# Designing a minibinder for a protein arginine phosphatase

The binder covers a surface made mostly of loops on the low molecular weight protein arginine phosphatase from Bacillales. This patch mixes tyrosines with charged and small polar residues.

Target sequence: MKRVLFVCTGNTCRSPMAEAILTHMAKQKQFPLQVRSAGIYAVPGDNISPQAKEVLSTEGIQTDHCAQRLSEELLEWADVILTMTKQHKNAVLLESPTLNKKVYTLTEYITDDAFDIMDPYGSSVEVYRRCAEEIYQHLETLMEKWSKE

Starting binder, 92 residues: QSRFAGFSREELLRLLREAFERMEPSRRERIMRRVFSREVFEEIRREAVEAGALLKEIVMEELAGQDDEVLRYHAHRLLNRMVEEGVIPRSQ

Predicted starting complex, target first:
């Protein structure tokens, strides 16, 4: 069972949506995954943003996510660490350089190109929806990749 | 949508500096503890002690040194909390 950790800045927008969407996909396909998320600057216990929760809810995905800070325990727990941006990846590797073989941006991991998933924080629910749609498409590619392994 | 979503890096820093100047130190510290992770806040405090500087001066230096995404994350959380507590008017 593969252990996947998504990482963003605050663990209230992008990485909780990625966690919730991938968990949903894996359950539907009966694909054994453990999925978690964390934020480099997260304050433990912060709620998922209302916009992210709304977007997930309209897709039938419920979550009780509370933010957690990225920690050595989470980094060690993960088989693969997928960051939303190159800046996130660089920050993780600056603190933990020996993890270079399991830390990737999400897009770099699924393709040869690293492409940032832009932060919807502070924006309208429609911006969150476009962000979630982008994440969903990437995660479909990720699931295809893993089902062939 | 955040009231501050269209603000530039420079506008966010200016608003924060102005708001910090109006606050009593205890209120400023309480807001910072709610917005920053414990590790970030403790580092800011340590730097202020080492420099013999005011906490508000070090926090502004830290914010100014953050990349745009991290700054926006902290600034929006600080400014929104200040609106909730009446430091910044809700309609402005």

At the outset, the binder's fifth helix supplies most of the contacts, reaching target Thr9, Arg14, Tyr41, Asp46 and Tyr121, among others. All structures and outcomes here come from comparing computed models, not from measurement. Each variant mutates the baseline, meaning the best binder so far, and is judged against it.

## Leucine in place of both Ser2 and Arg77

What happens when two polar side chains become hydrophobic?

Prediction: The modelled interface deteriorates sharply, and no reliable pose emerges. In the baseline, loop residue Ser2 makes a backbone hydrogen bond with target Gly122, and Arg77 in helix 5 forms a salt bridge with target Asp46. Leucine cannot keep that bridge, though either mutation could contribute.

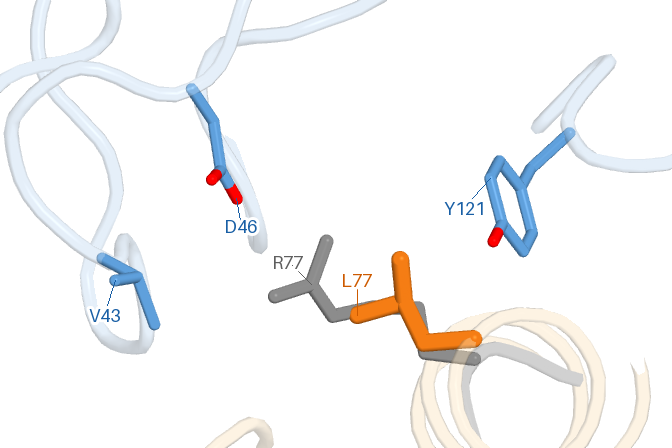
Leucine (orange) in place of Arg77 (gray), overlaid on the baseline pose near target Val43, Asp46 and Tyr121 (blue). In every panel, a dashed line is a polar contact in that particular model; only those that persist from model to model count as bonds in the text.

## Tyrosine in place of His76

How does a larger ring fare in helix 5?

Prediction: The modelled interface improves. Histidine rests against target Tyr121, while tyrosine reaches Gly122 as well, suggesting that it covers this loop more fully. This variant becomes the baseline.

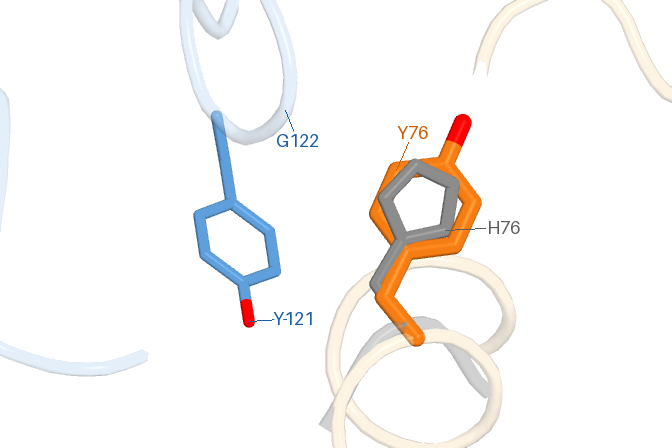
Tyrosine in place of His76, beside target Tyr121 and Gly122.

## Glutamate in place of both Ser37 and Arg81

What do two added acids do?

Prediction: They bring a large predicted loss, leaving the binder's placement uncertain. Loop residue Ser37 hydrogen-bonds to target Arg69 in the baseline, and Arg81 in helix 5 has no consistent target partner. These contacts do not explain the loss.

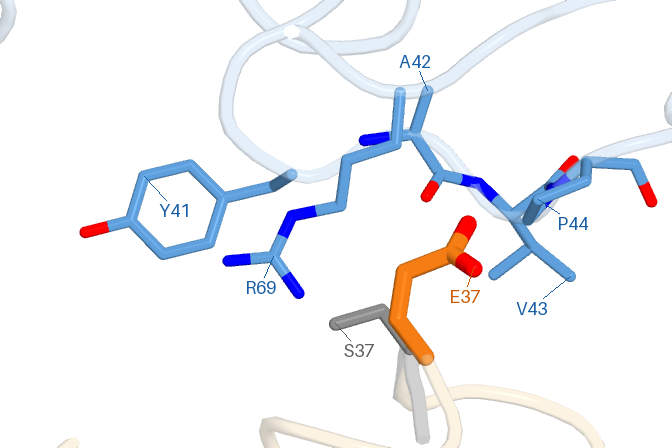
Glutamate in place of Ser37, overlaid on the baseline pose near target Val43 and Arg69.

## Alanine in place of Ser2, tyrosine in place of Arg77

How does this pair compare with the baseline?

Prediction: The variant is expected to be a much weaker binder. It adopts a different pose, with Ala2 off target Gly122 and Tyr77 against target Phe115, Asp116 and Met118, hydrogen-bonding to the Asp116 backbone. Losing the bridge to target Asp46 may allow the shift.

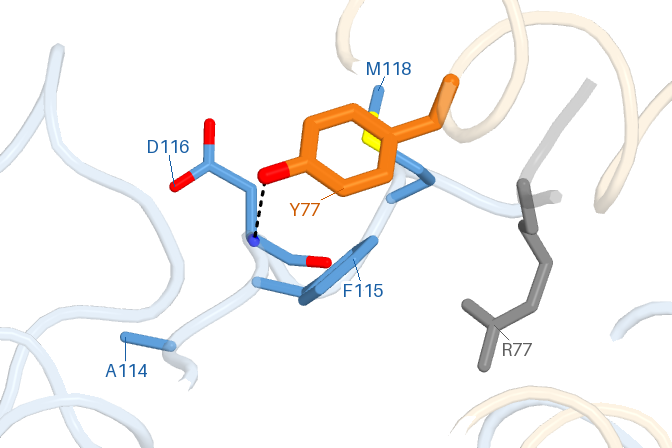
Tyrosine in place of Arg77 near target Phe115, Asp116 and Met118, with the old binder overlaid on the new pose.

## Isoleucine in place of Val40

Does one more carbon in helix 3 matter?

Prediction: The mutation is predicted to be tolerated, with no clear gain. Both branched hydrophobic side chains lean on target Tyr41, and the baseline keeps valine.

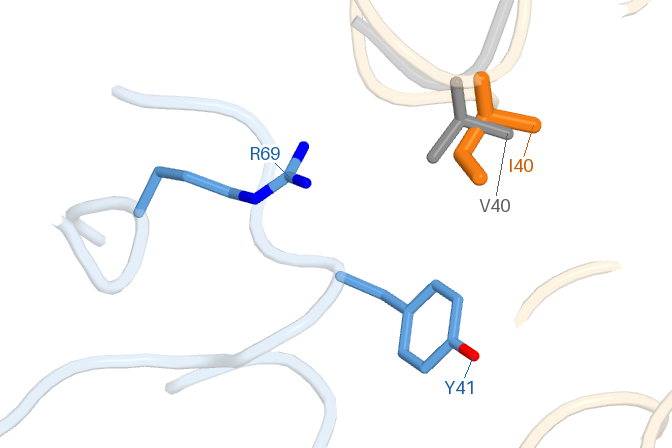
Isoleucine in place of Val40, beside target Tyr41 and Arg69.

## Lysine in place of Val35, tyrosine in place of Glu69

What follows from adding a base and removing an acid?

Prediction: The pair is predicted to be very damaging, with no dependable pose. Val35 in helix 2 only grazes target Val43. Binder Glu69 in helix 5, however, hydrogen-bonds to target Thr9 and His88 and forms a salt bridge with Arg14, so its removal is the likelier cause.

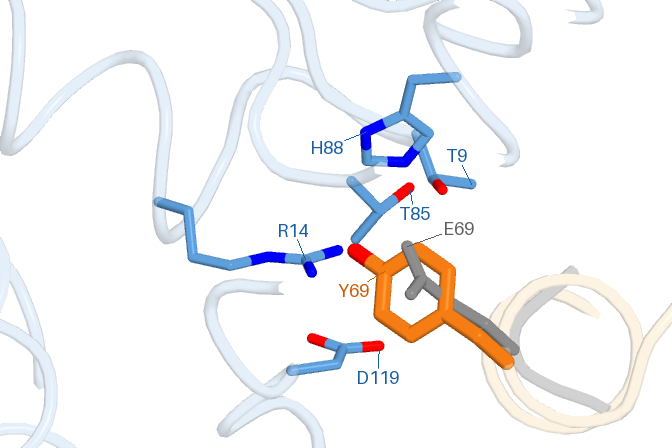
Tyrosine in place of Glu69, overlaid on the baseline pose near target Thr9, Arg14 and His88.

## Asparagine in place of Asp67, methionine in place of Arg77

How do neutral residues of similar size perform?

Prediction: They are predicted to diminish binding greatly, and the docking becomes uncertain. Loop residue Asp67 touches target Gln87 in the baseline. Methionine offers length but no charge for target Asp46, a plausible cause that this pair cannot isolate.

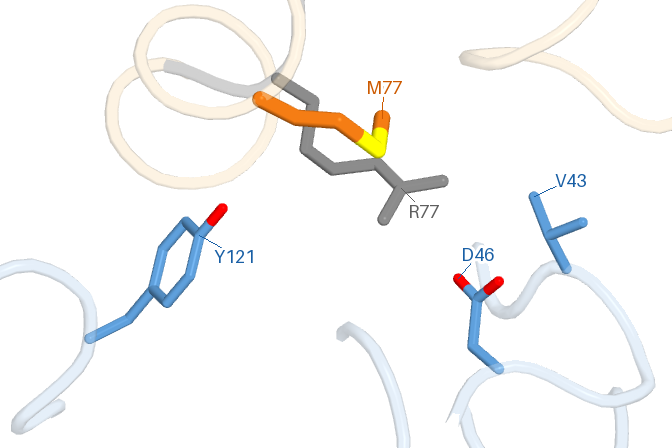
Methionine in place of Arg77, overlaid on the baseline pose near target Asp46.

## Asparagine in place of Ser2, isoleucine in place of Val40, glutamate in place of Gln66

What do these conservative mutations add up to?

Prediction: Modelled binding is about level, so the baseline stands. Ile40 reaches target Arg69 as well as Tyr41, and Glu66 brushes Tyr41. Hydrogen bonds from binder positions 2 and 37 to target Gly122 and Arg69 disappear, perhaps offsetting the added contact.

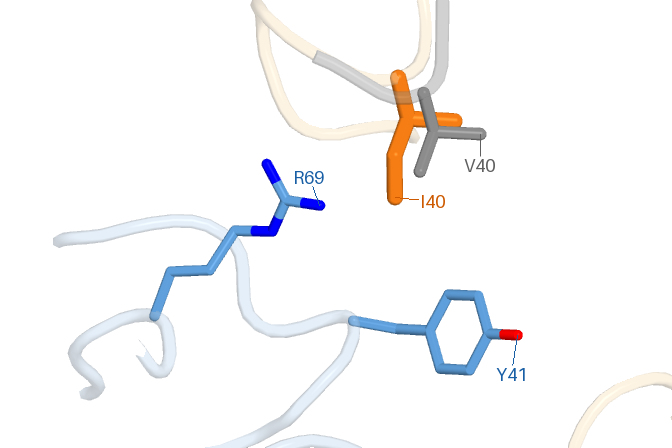
Isoleucine in place of Val40, with target Tyr41 and Arg69.

## Glutamate in place of Ser37, isoleucine in place of Val40

How do these previously tried mutations behave together?

Prediction: They are predicted to boost binding, and both enter the baseline. Glu37 trades serine's hydrogen bond for a salt bridge with target Arg69 and also contacts Ala42 and Val43. Binder Ile40 lies against target Tyr41 and Arg69.

Since isoleucine alone changes little, glutamate or the combination probably supplies the gain. The earlier loss with Glu37 may therefore stem from mutating Arg81.

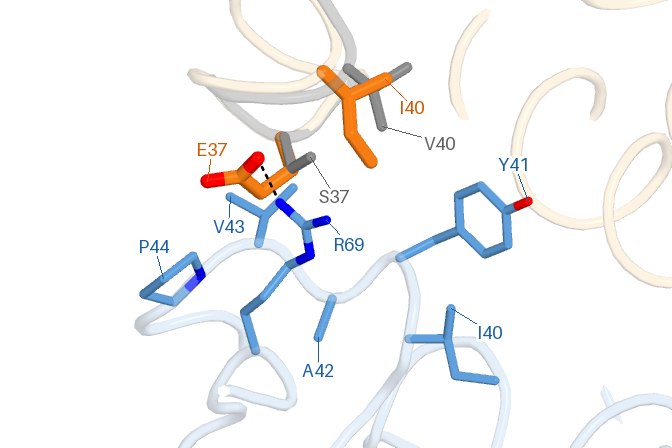
Glutamate and isoleucine in place of Ser37 and Val40, beside target Tyr41, Ala42, Val43 and Arg69.

## Isoleucine in place of Glu69

What does a hydrophobic residue do here?

Prediction: A steep predicted loss follows, with no trustworthy pose. Isoleucine can neither pair with target Arg14 nor hydrogen-bond to Thr9 and His88 through its side chain. This single mutation suggests those bonds outweigh any repulsion between glutamate and nearby target Asp119.

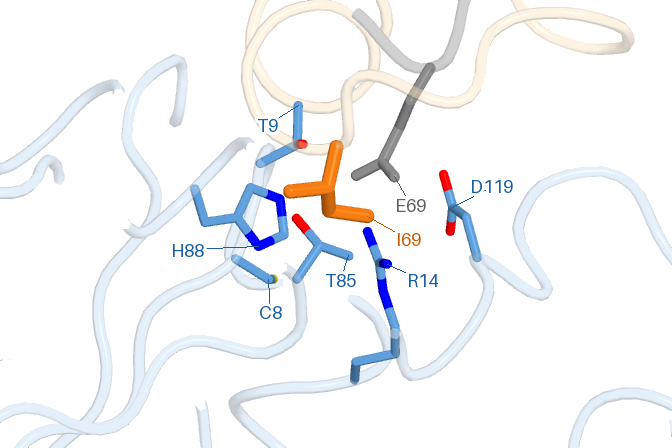
Isoleucine in place of Glu69, overlaid on the baseline pose near target Arg14, His88 and Asp119.

## Glutamate in place of Gln66

Does charging this loop residue make a difference?

Prediction: Expected binding is essentially unchanged. A glancing contact with target Tyr41 becomes a hydrogen bond, and binder Glu69 settles against target Thr9. Extra contacts need not bring a gain, and the baseline retains glutamine.

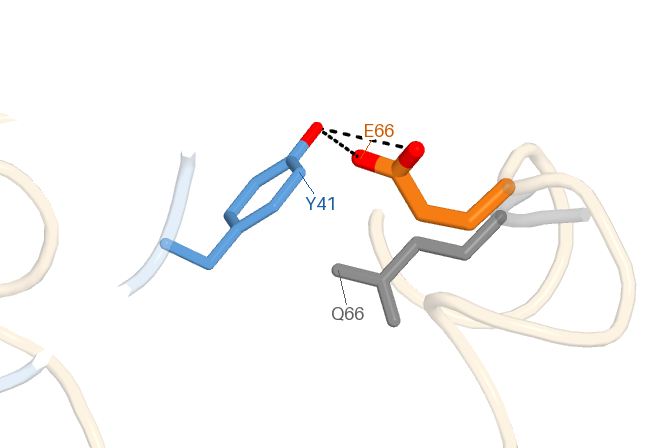
Glutamate in place of Gln66, beside target Tyr41.

## Proline in place of Ile40, phenylalanine in place of Arg77

How do helices 3 and 5 respond?

Prediction: The modelled interface deteriorates severely, leaving no clear pose. Proline may distort helix 3 where it meets target Tyr41 and Arg69, while phenylalanine cannot form the bridge to target Asp46. Either could be responsible.

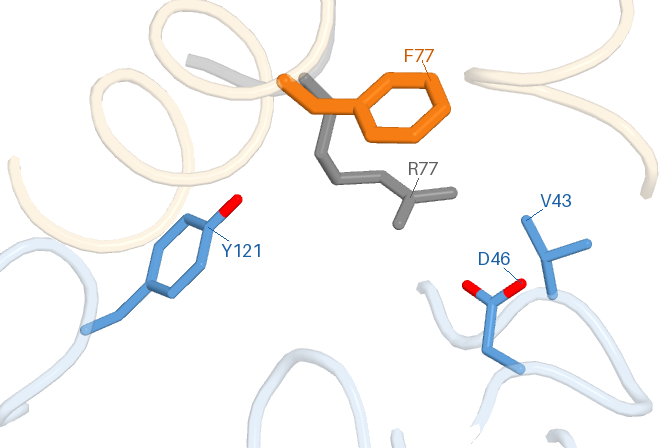
Phenylalanine in place of Arg77, overlaid on the baseline pose near target Asp46.

## Tryptophan in place of Glu37, histidine in place of Tyr73, leucine in place of Tyr76

What comes of redistributing the aromatic rings?

Prediction: A far weaker binder is expected, and its position is unresolved. The mutations remove the charge facing target Arg69, shrink the ring against target Thr9, Gly10 and Tyr41, and remove the ring on target Tyr121 and Gly122. Their effects cannot be separated.

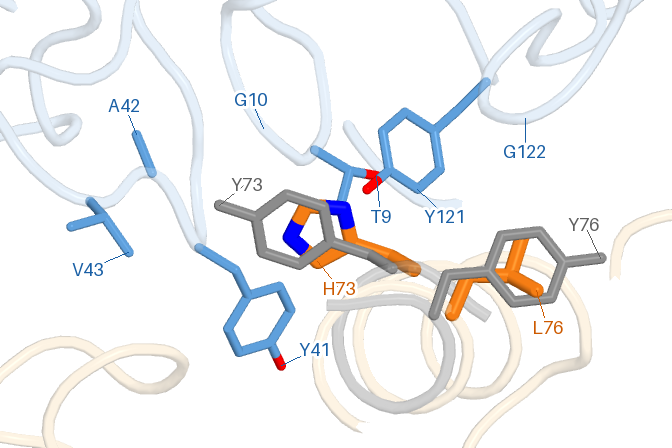
Histidine and leucine in place of Tyr73 and Tyr76, with target Thr9, Tyr41 and Tyr121.

## Proline in place of Glu69

How does a rigid residue fare here?

Prediction: It is predicted to be highly damaging, with no convincing pose. Proline lacks the carboxylate that engages target Thr9, Arg14 and His88. Isoleucine's similar result suggests that backbone strain is not needed to explain the loss.

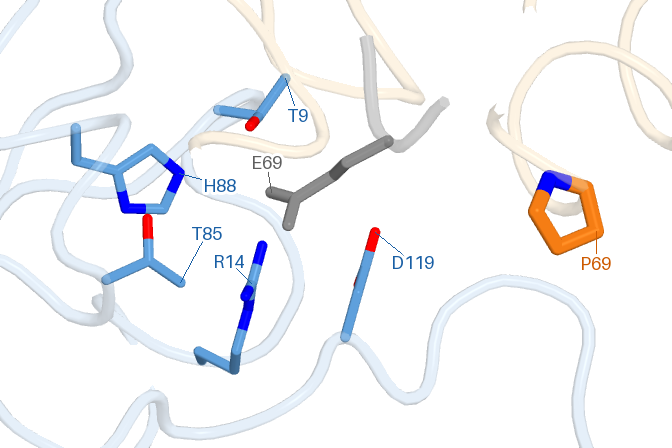
Proline in place of Glu69, overlaid on the baseline pose near target Thr9, Arg14 and His88.

## Threonine in place of Ala5, histidine in place of Glu69

What if the replacements are polar?

Prediction: Computed binding falls heavily, and no pose is well supported. Loop residue Ala5 only skims target Gly122. Histidine can hydrogen-bond but offers target Arg14 no negative charge, which hints that polarity alone is insufficient at binder position 69.

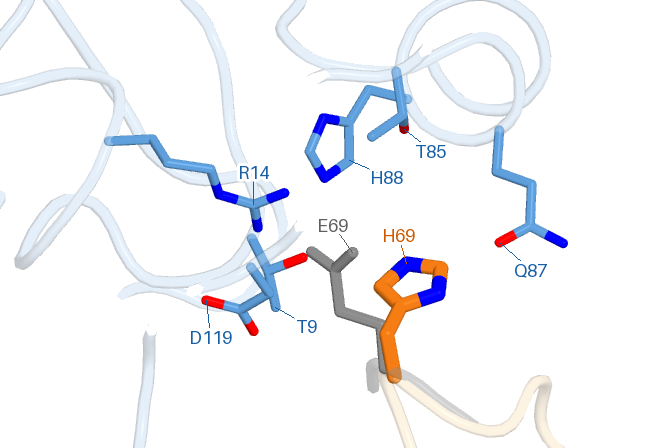
Histidine in place of Glu69, overlaid on the baseline pose near target Arg14 and His88.

## Asparagine in place of Ser2, arginine in place of Glu62, glutamate in place of Gln66

What do two loop mutations and a charge reversal in helix 4 produce?

Prediction: The combination is predicted to be advantageous and becomes the baseline. Asn2 keeps the backbone hydrogen bond to target Gly122, Glu66 gains a hydrogen bond to target Tyr41, and Glu69 adds packing against target Thr9. Position 62 has no stable target contact before or after. Glu66 alone gives the same new contacts without a gain, so they do not explain this result.

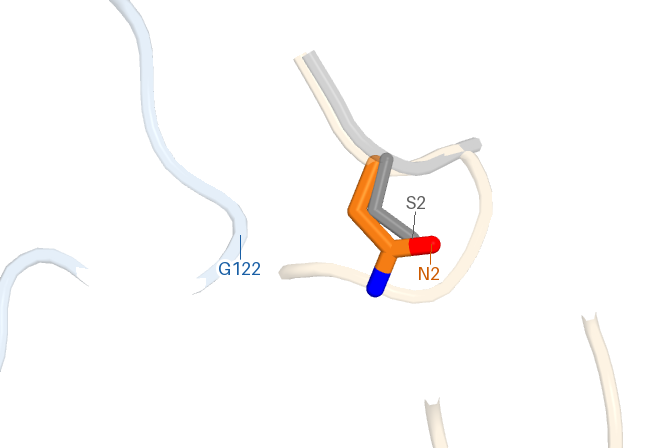
Asparagine in place of Ser2, beside target Gly122.

## Isoleucine in place of Asn2, arginine in place of Glu69, aspartate in place of Arg77

What happens when two helix 5 charges flip alongside a loop mutation?

Prediction: The predicted loss is large, and the binder cannot be placed reliably. In the baseline pose, binder Arg69 would face target Arg14 and Asp77 would face target Asp46, probably turning both salt bridges into repulsions. The effect of Ile2 near target Gly122 is unknown.

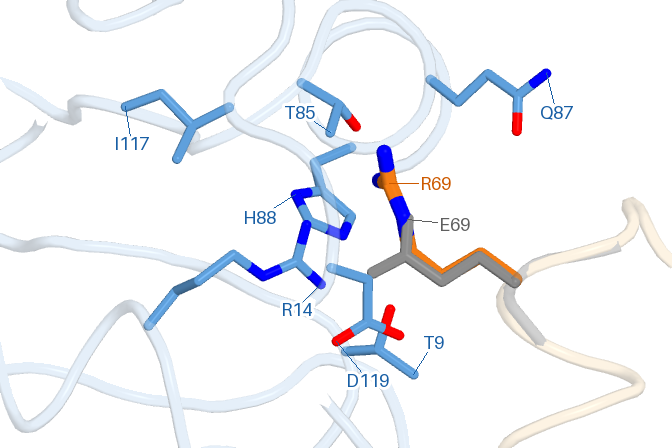
Arginine in place of Glu69, overlaid on the baseline pose near target Arg14 and Asp119.

## Tyrosine in place of Glu66, arginine in place of Glu69, alanine in place of Arg72

How does this cluster of mutations perform?

Prediction: It is predicted to diminish binding drastically, with no settled pose. In the baseline, Glu66 hydrogen-bonds to target Tyr41, while Arg72 in helix 5 hardly reaches target Asp119 and Tyr121. Although Asp119 could attract the new arginine, losing the bridge to target Arg14 probably matters more.

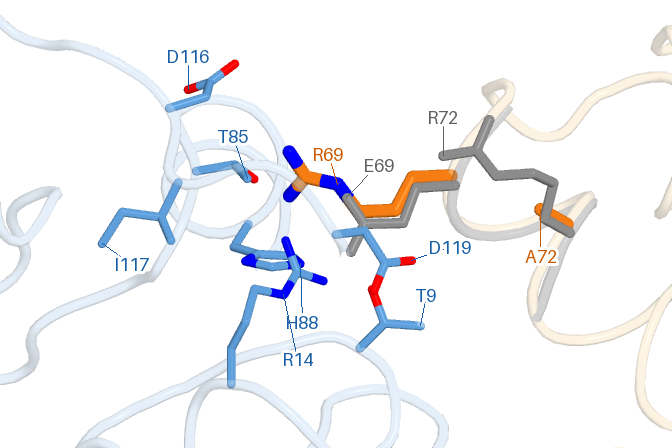
Arginine and alanine in place of Glu69 and Arg72, overlaid on the baseline pose near target Arg14 and Asp119.

## The resulting design

The best design carries Asn2, Glu37, Ile40, Arg62, Glu66 and Tyr76. It is expected to be a much stronger binder than the starting design, and its interface is modelled with confidence.

Final sequence: QNRFAGFSREELLRLLREAFERMEPSRRERIMRRVFEREIFEEIRREAVEAGALLKEIVMERLAGEDDEVLRYHAYRLLNRMVEEGVIPRSQ

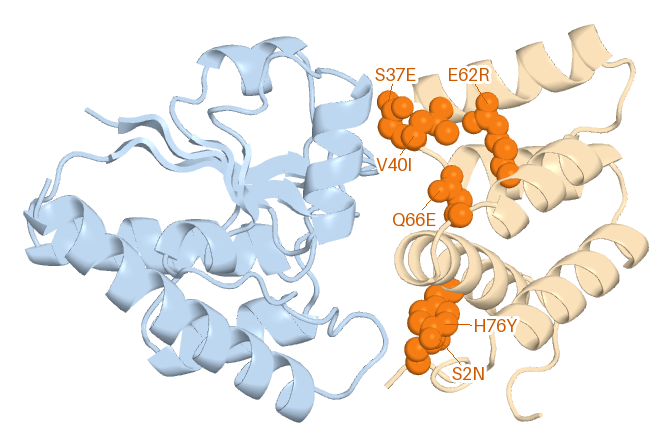
The final complex, with the target pale blue, the binder pale orange and the mutated side chains as orange spheres.

## What this target wants from a binder

The predictions favor complementary charges along helix 5: Glu69 for target Arg14, Thr9 and His88, and Arg77 for target Asp46. Single mutations support Glu69 directly, whereas Arg77 is only ever changed alongside other residues.

Around these charges, the favored design sets Val70, Tyr73 and His74 against target Tyr41, and a large aromatic residue, Tyr76, against target Tyr121 and Gly122. Acidic Glu37 with hydrophobic Ile40 suits the patch around target Arg69. Binder position 2 holds target Gly122 through its backbone, with either serine or asparagine, and Asn2, Arg62 and Glu66 show a predicted benefit only as a group.

The models argue against removing or reversing the charges at binder positions 69 and 77. More tentatively, they also disfavor an acid at 81, proline at 40, and replacing Glu37, Tyr73 and Tyr76 together.